Researcher: The target is the S1 motif domain of the Drosophila melanogaster rRNA biogenesis protein RRP5: DMLVMGVVKELTATALQIALPGRMFARTLVADISDAYTRVAKAAMSGDTSEYHDLTELFQLGRIVYGKAIKTEKLDTGRVSLLLSLK

The starting design is a 64-residue minibinder: SKKSVKELADELLILLKKVKSMDKKQKKFLKEMIKNTKEYPESKKEGMKVLKEVKKQVKKALKN

Predicted starting complex, target first:
């Protein structure tokens, strides 16, 4: 289990792009934010958007995040990208 | 089934464009979920699970 610290560099409604030390990047997806957010997101999927806020409303550029690396990806550019869970 | 995650995602994006009665937040969320699943599928099984749930909601909205 590896805990990783990073900075939110870019965000969309459904994903965070996180800059890591060593010129690495990570992504965090809707399902990897928190158990509470997973419930809200599932409700939004089925039409109950009363508590739904997308990721652009919950995070900001420059925010420090800590996550657990759950998968490693190698991009077409040769750079390494991680999938991080903030749970 | 023979349909790939990418093929199903493309089909659902087309269908979602045709939906007129869906909540704007739901529609945006579903659109982004489809795009994310198409771009970064963790596995065929997990990708298909997400898209099947999206398909359920899109088809429901199209019938209304």
């Amino acid at each position: 289990d590896m805990l990783v610290m990073g900075v939110v560099k870019e965000l969309t409604a459904t994903a965070l792009q996180i800059a890591l030390p060593g010129r690495m990047f990570a992504r965090t997806l809707v399902a990897d934010i928190s158990d509470a957010y997973t419930r809200v997101a599932k409700a939004a999927m089925s039409g109950d958007t009363s508590e739904y806020h997308d990721l652009t409303e919950l995070f900001q550029l420059g925010r420090i995040v800590y996550g657990k690396a759950i998968k490693t990806e190698k991009l077409d550019t040769g750079r390494v990208s991680l999938l991080l869970s903030l749970k | 089934s023979k349909k790939s995650v990418k093929e199903l995602a493309d089909e659902l994006l087309i269908l979602l464009k045709k939906v007129k009665s869906m909540d704007k937040k739901q529609k945006k969320f579903l659109k982004e979920m489809i795009k994310n699943t198409k771009e970064y599928p963790e596995s065929k099984k997990e990708g298909m699970k997400v898209l099947k749930e999206v398909k359920k909601q899109v088809k429901k909205a199209l019938k209304n």

Where do they meet?

Modeller: Binder helix 2 lays Phe29 against target Thr14, Ala41, Ala44, Met45 and Tyr52, and helix 3 also reaches Met45. The binder loop between them touches target Arg27 and Leu83. All structures and changes in binding here are predicted, not measured. Each mutant is compared with its parent, the best design so far.

Researcher: Does the K25N, E42D mutant lose affinity for the target?

Modeller: Yes, predicted affinity is lost. In the parent, Lys25 rests on target Thr49 and Glu42 on target Leu83. Shorter side chains may not reach, but the mutant has no reliable pose to show this.

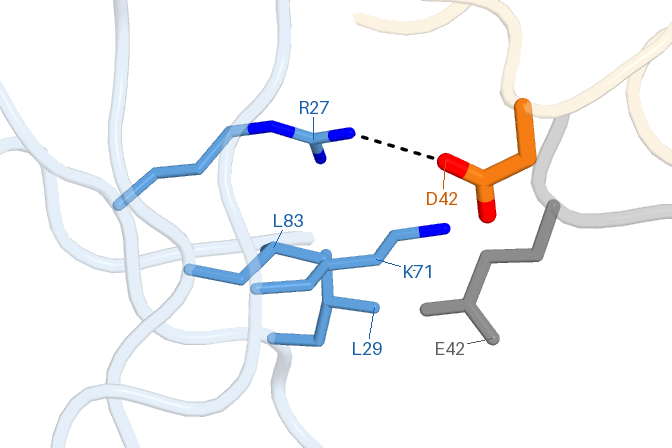
E42D, with the old side chain gray, the new one orange, and target Arg27, Leu29, Lys71 and Leu83 blue. Throughout, dashed lines are the polar contacts of just the one model drawn; only those that persist from model to model count as bonds in the text.

Researcher: Good or bad for binding: L30K with M33S?

Modeller: Bad, by prediction. Binder Leu30 covers target Met45, while Met33 lies against target Thr14 and Val30. The mutant's placement is uncertain, but a charge and a small hydroxyl are plausibly poor substitutes for that nonpolar packing.

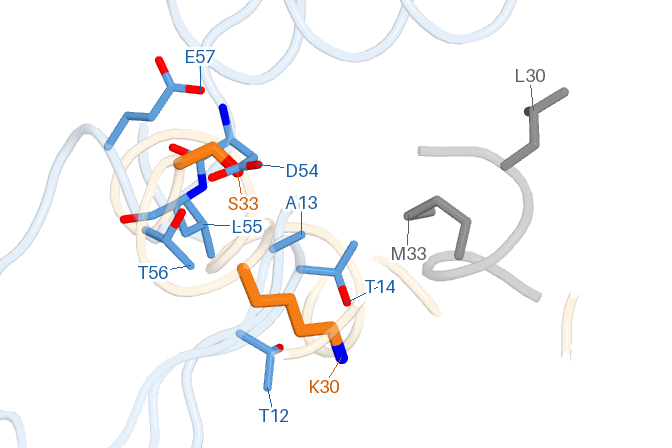
M33S and L30K overlaid on the parent's pose, with target residues including Thr14, Asp54 and Leu55.

Researcher: Is the interaction likely to be reinforced by Q26E with L30A?

Modeller: No, it is predicted to be undermined. Binder Gln26 hydrogen-bonds to the backbone of target Met45, a residue Leu30 also contacts. Glutamate cannot donate a hydrogen bond and alanine offers little surface, though without a dependable pose either explanation is an inference.

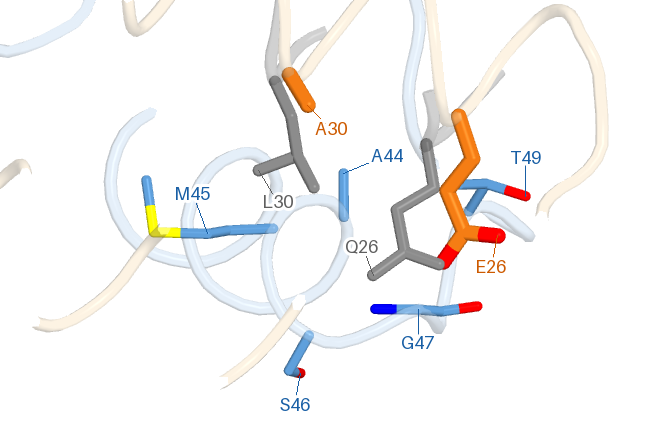
Q26E and L30A overlaid on the parent's pose, near target Met45, Gly47 and Thr49.

Researcher: Is the Q57N mutant a stronger or weaker binder than the parent?

Modeller: Neither, it is computed to be about on par. On binder helix 3, both amides touch target Met45 and Ser46, so the extra methylene seems dispensable. The starting design remains the parent.

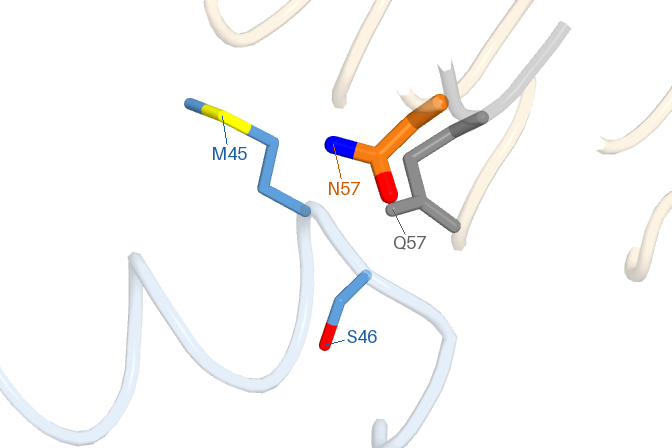
Q57N beside target Met45 and Ser46.

Researcher: What do P41D and V54N do to the strength of the complex?

Modeller: They weaken it in the model. Binder Pro41, in the loop, has no persistent target contact, and Val54 only grazes target Met45. Contacts explain little, and the mutant's pose is unresolved. Losing a rigid proline or a nonpolar helix residue might unsettle the binder itself.

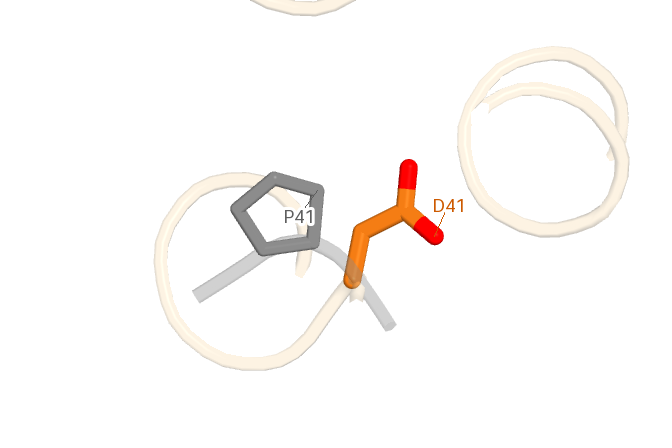
P41D overlaid on the parent's pose, with no target residue close enough to draw.

Researcher: Evaluate D23E with E53L: better binder, worse binder, or equivalent?

Modeller: A worse binder, as predicted. The parent's Asp23 hydrogen-bonds to target Thr49, and its Glu53 leans on target Met45. A longer acid could misalign that bond, but the mutant cannot be placed reliably, and either mutation could be responsible.

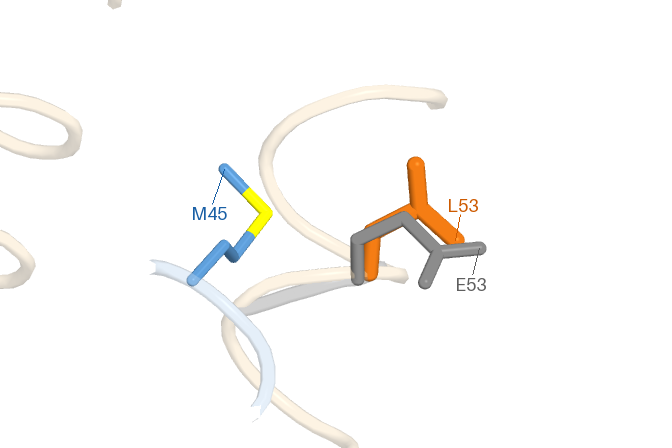
E53L overlaid on the parent's pose, beside target Met45.

Researcher: Does the E32D, E42G mutant lose affinity?

Modeller: No, predicted affinity is roughly preserved. Binder Glu32 contacts target Ala13 and Thr14, and Glu42 contacts target Leu83. Neither glutamate appears essential, although the new pose is uncertain and opposing effects could cancel. The parent stays.

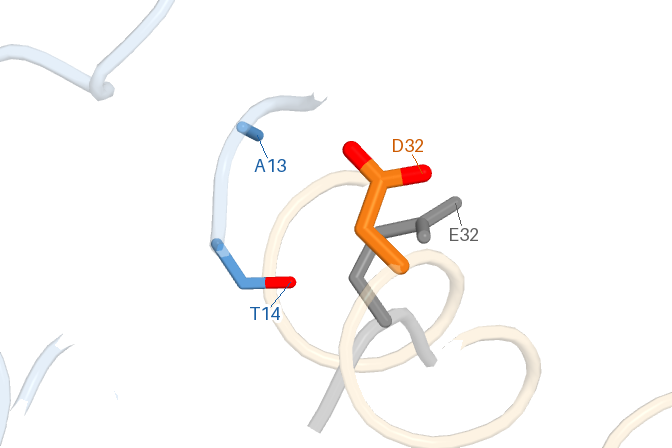
E32D beside target Ala13 and Thr14.

Researcher: Good or bad for binding: E32D with N36Q?

Modeller: Good, with a large predicted gain. Binder Asn36 only skims target Thr14, Ala15, Arg27 and Leu29, whereas Gln36 sits against Thr14 and hydrogen-bonds to it. Binder Asp32 eases off Ala13 and Thr14, and Phe29 loses its Thr14 contact. Glutamine's longer reach is a plausible cause, though it is never tried alone. Both mutations enter the new parent.

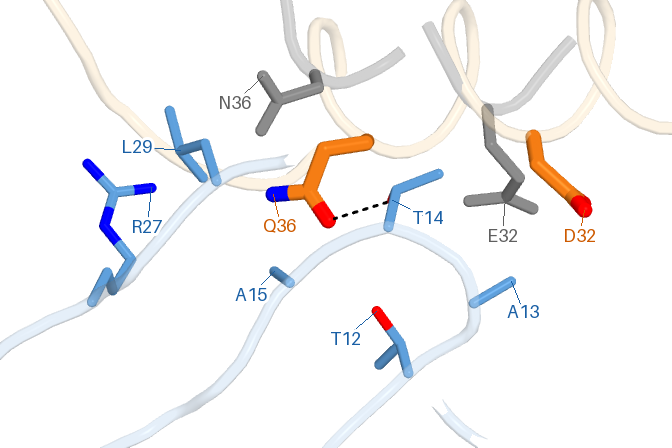
N36Q and E32D with target Ala13, Thr14, Ala15, Arg27 and Leu29.

Researcher: Is the interaction likely to be reinforced by L30M with P41V?

Modeller: No, the model has it severely undermined. In this parent, Leu30 meets target Met45 and the Pro41 backbone hydrogen-bonds to target Arg27. Valine may loosen the loop, and flexible methionine may fit less snugly, but no trustworthy pose settles the matter.

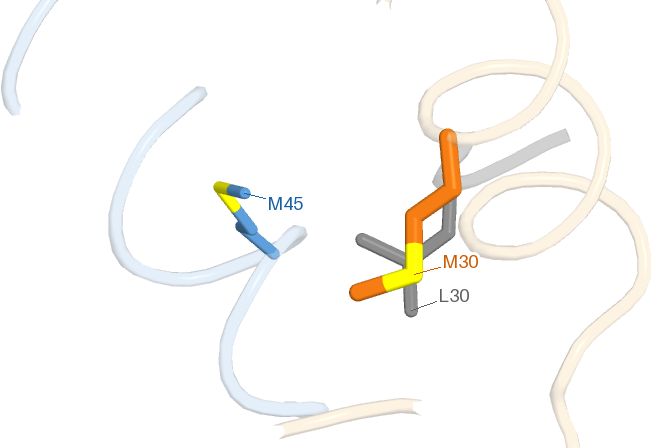
L30M beside target Met45.

Researcher: Is the Q36H, K52N mutant stronger or weaker than the parent?

Modeller: Much weaker, by prediction. Binder Gln36 hydrogen-bonds to target Thr14, while Lys52 has no lasting target contact. A rigid imidazole may fail to reproduce the amide's geometry, though the pose is uncertain and asparagine could also destabilize helix 3.

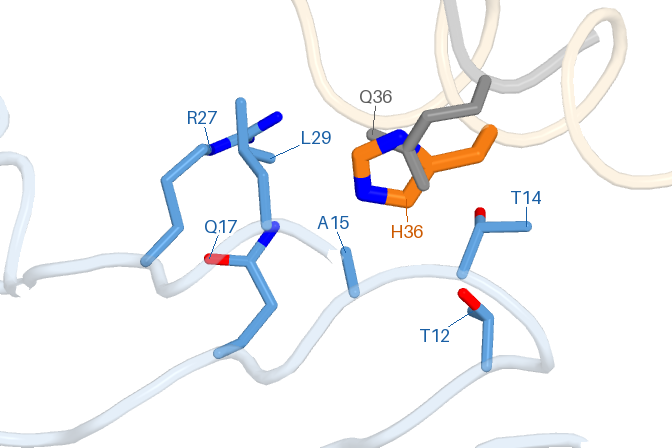
Q36H with target residues including Thr14, Ala15 and Arg27.

Researcher: What do Q26L and D32N do to the strength of the complex?

Modeller: They are predicted to weaken it greatly. Leucine cannot replace the hydrogen bond from binder Gln26 to the target Met45 backbone. Binder Asp32 only brushes target Ala13 and Thr14, so suspicion falls on Q26L, but the mutations come together and yield no clear pose.

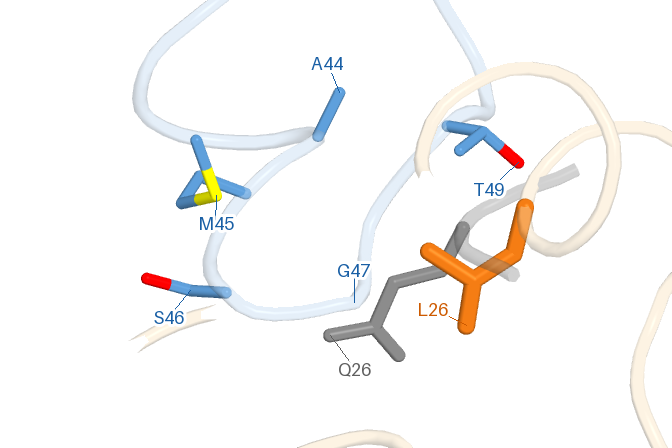
Q26L near target Met45, Gly47 and Thr49.

Researcher: Evaluate V54I: better binder, worse binder, or equivalent?

Modeller: A better binder in the model. On binder helix 3, valine scarcely reaches target Met45, while isoleucine settles against it. One extra carbon probably closes a small nonpolar gap. This mutant becomes the parent.

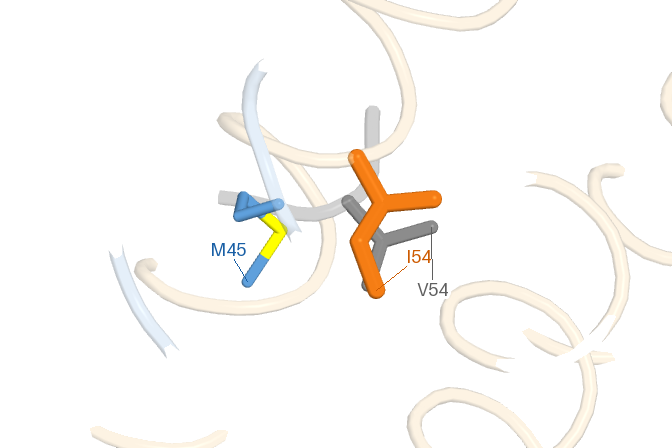
V54I beside target Met45.

Researcher: Does the Q36K, Y40W mutant lose affinity?

Modeller: Yes, much predicted affinity is lost. Binder Lys36 still touches target Thr14 but lacks glutamine's hydrogen bond. Binder Trp40 keeps tyrosine's contact with target Arg27 and adds Ala15. The missing bond, the bulkier ring or both may outweigh that added contact.

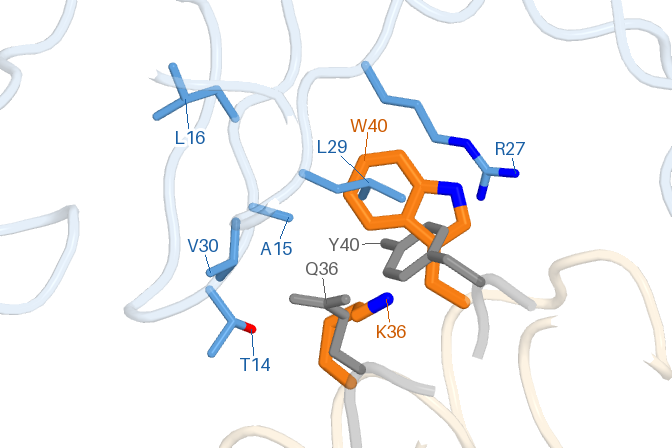
Q36K and Y40W with target residues including Thr14, Ala15 and Arg27.

Researcher: Good or bad for binding: K27R with Q57N?

Modeller: Good, according to the prediction. Neither lysine nor arginine at binder position 27 holds a target contact, and Asn57 keeps target Met45 while losing Ser46, so contacts do not explain the gain. Q57N alone is neutral in the starting design, which hints at Arg27 or the changed background. Both are carried forward.

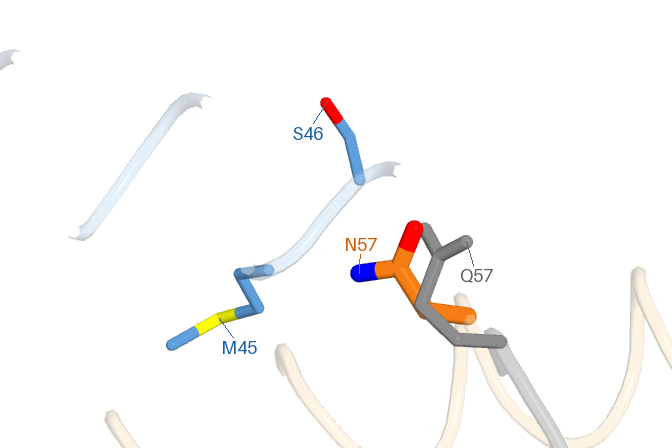
Q57N with target Met45 and Ser46.

Researcher: Is the interaction likely to be reinforced by Y40F with I54F?

Modeller: No, it is expected to be badly undermined. In this parent, Tyr40 lies against target Arg27 and Leu83 and hydrogen-bonds to Ser81. Phenylalanine, lacking the hydroxyl, keeps only Arg27, and binder Glu42 loses its backbone hydrogen bond with target Lys71. Binder Phe54 still meets target Met45 but may be too bulky, so the hydroxyl is not the only suspect.

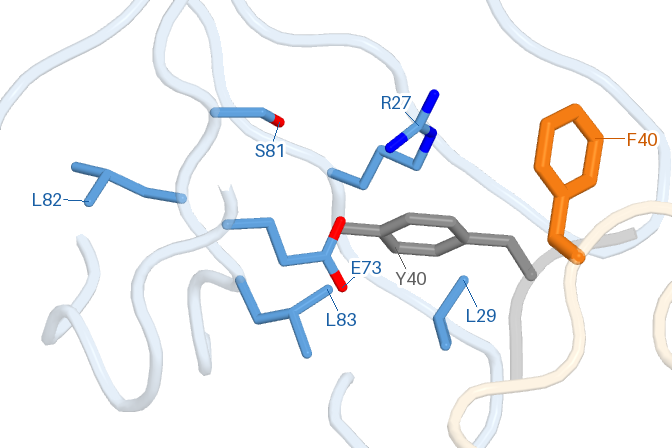
Y40F with target residues including Arg27, Ser81 and Leu83.

Researcher: Is the S43E, N57Y mutant stronger or weaker than the parent?

Modeller: Weaker, as modelled. Binder Ser43 hardly reaches target Lys71, whereas Glu43 forms a salt bridge with target Arg27 but approaches the like-charged Glu73. Binder Tyr57 touches target Ser46 as well as Met45, and Tyr40 gains target Ala15. Binder Glu42 moves away from target Asp32, pairs with Arg27 and touches Leu75, but gives up its backbone hydrogen bond with Lys71. That loss and the new repulsion may outweigh the gains.

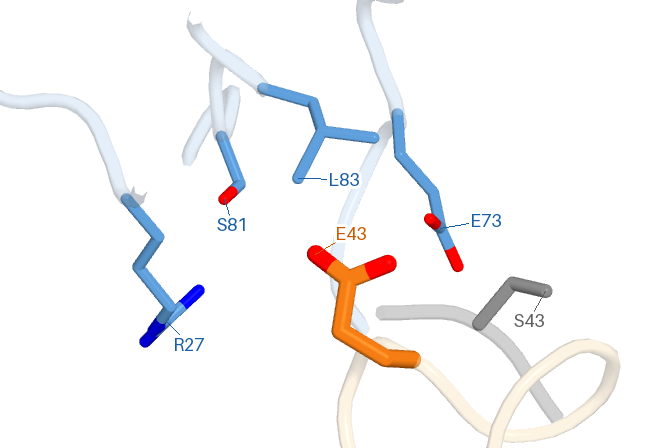
S43E, with the parent overlaid on the mutant's pose, near target Arg27, Glu73, Ser81 and Leu83.

Researcher: Which design comes out best overall?

Modeller: The one carrying K27R, E32D, N36Q, V54I and Q57N, predicted to bind far better than the start: SKKSVKELADELLILLKKVKSMDKKQRKFLKDMIKQTKEYPESKKEGMKVLKEIKKNVKKALKN

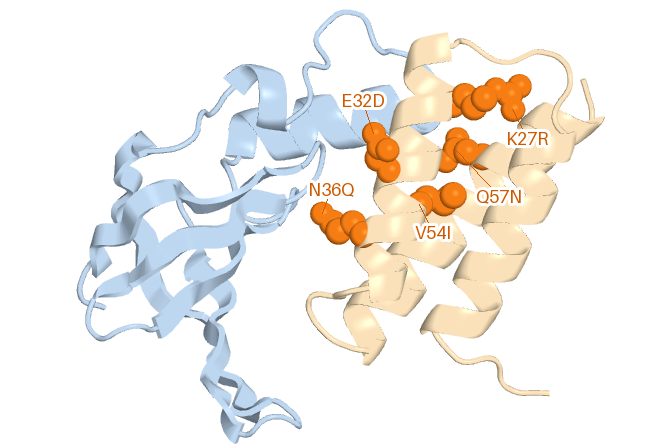
The final complex, with the target pale blue, the binder pale orange and the mutated side chains as orange spheres.

Researcher: What does this target want from a binder?

Modeller: The predictions favor nonpolar cover around target Met45, from binder Phe29, Leu30 and Ile54, flanked by Glu53 and Asn57. Binder Met33 extends the packing to target Thr14 and Val30. Only Ile54 has its benefit isolated by a single mutation.

They also favor well-placed hydrogen bonds around that patch: binder Gln26 to the target Met45 backbone, Asp23 to target Thr49, and Tyr40 to target Ser81. Glutamine is preferred at binder position 36, against target Thr14, although the final model shows only packing there. Binder Lys28 adds a salt bridge to target Asp54.

With the caution that paired mutations share the blame, the predictions argue against replacing Gln26, Gln36, Leu30, Tyr40 or Pro41, putting polar residues at binder positions 33 or 54 or a large ring at 54, and bringing an acid near target Glu73.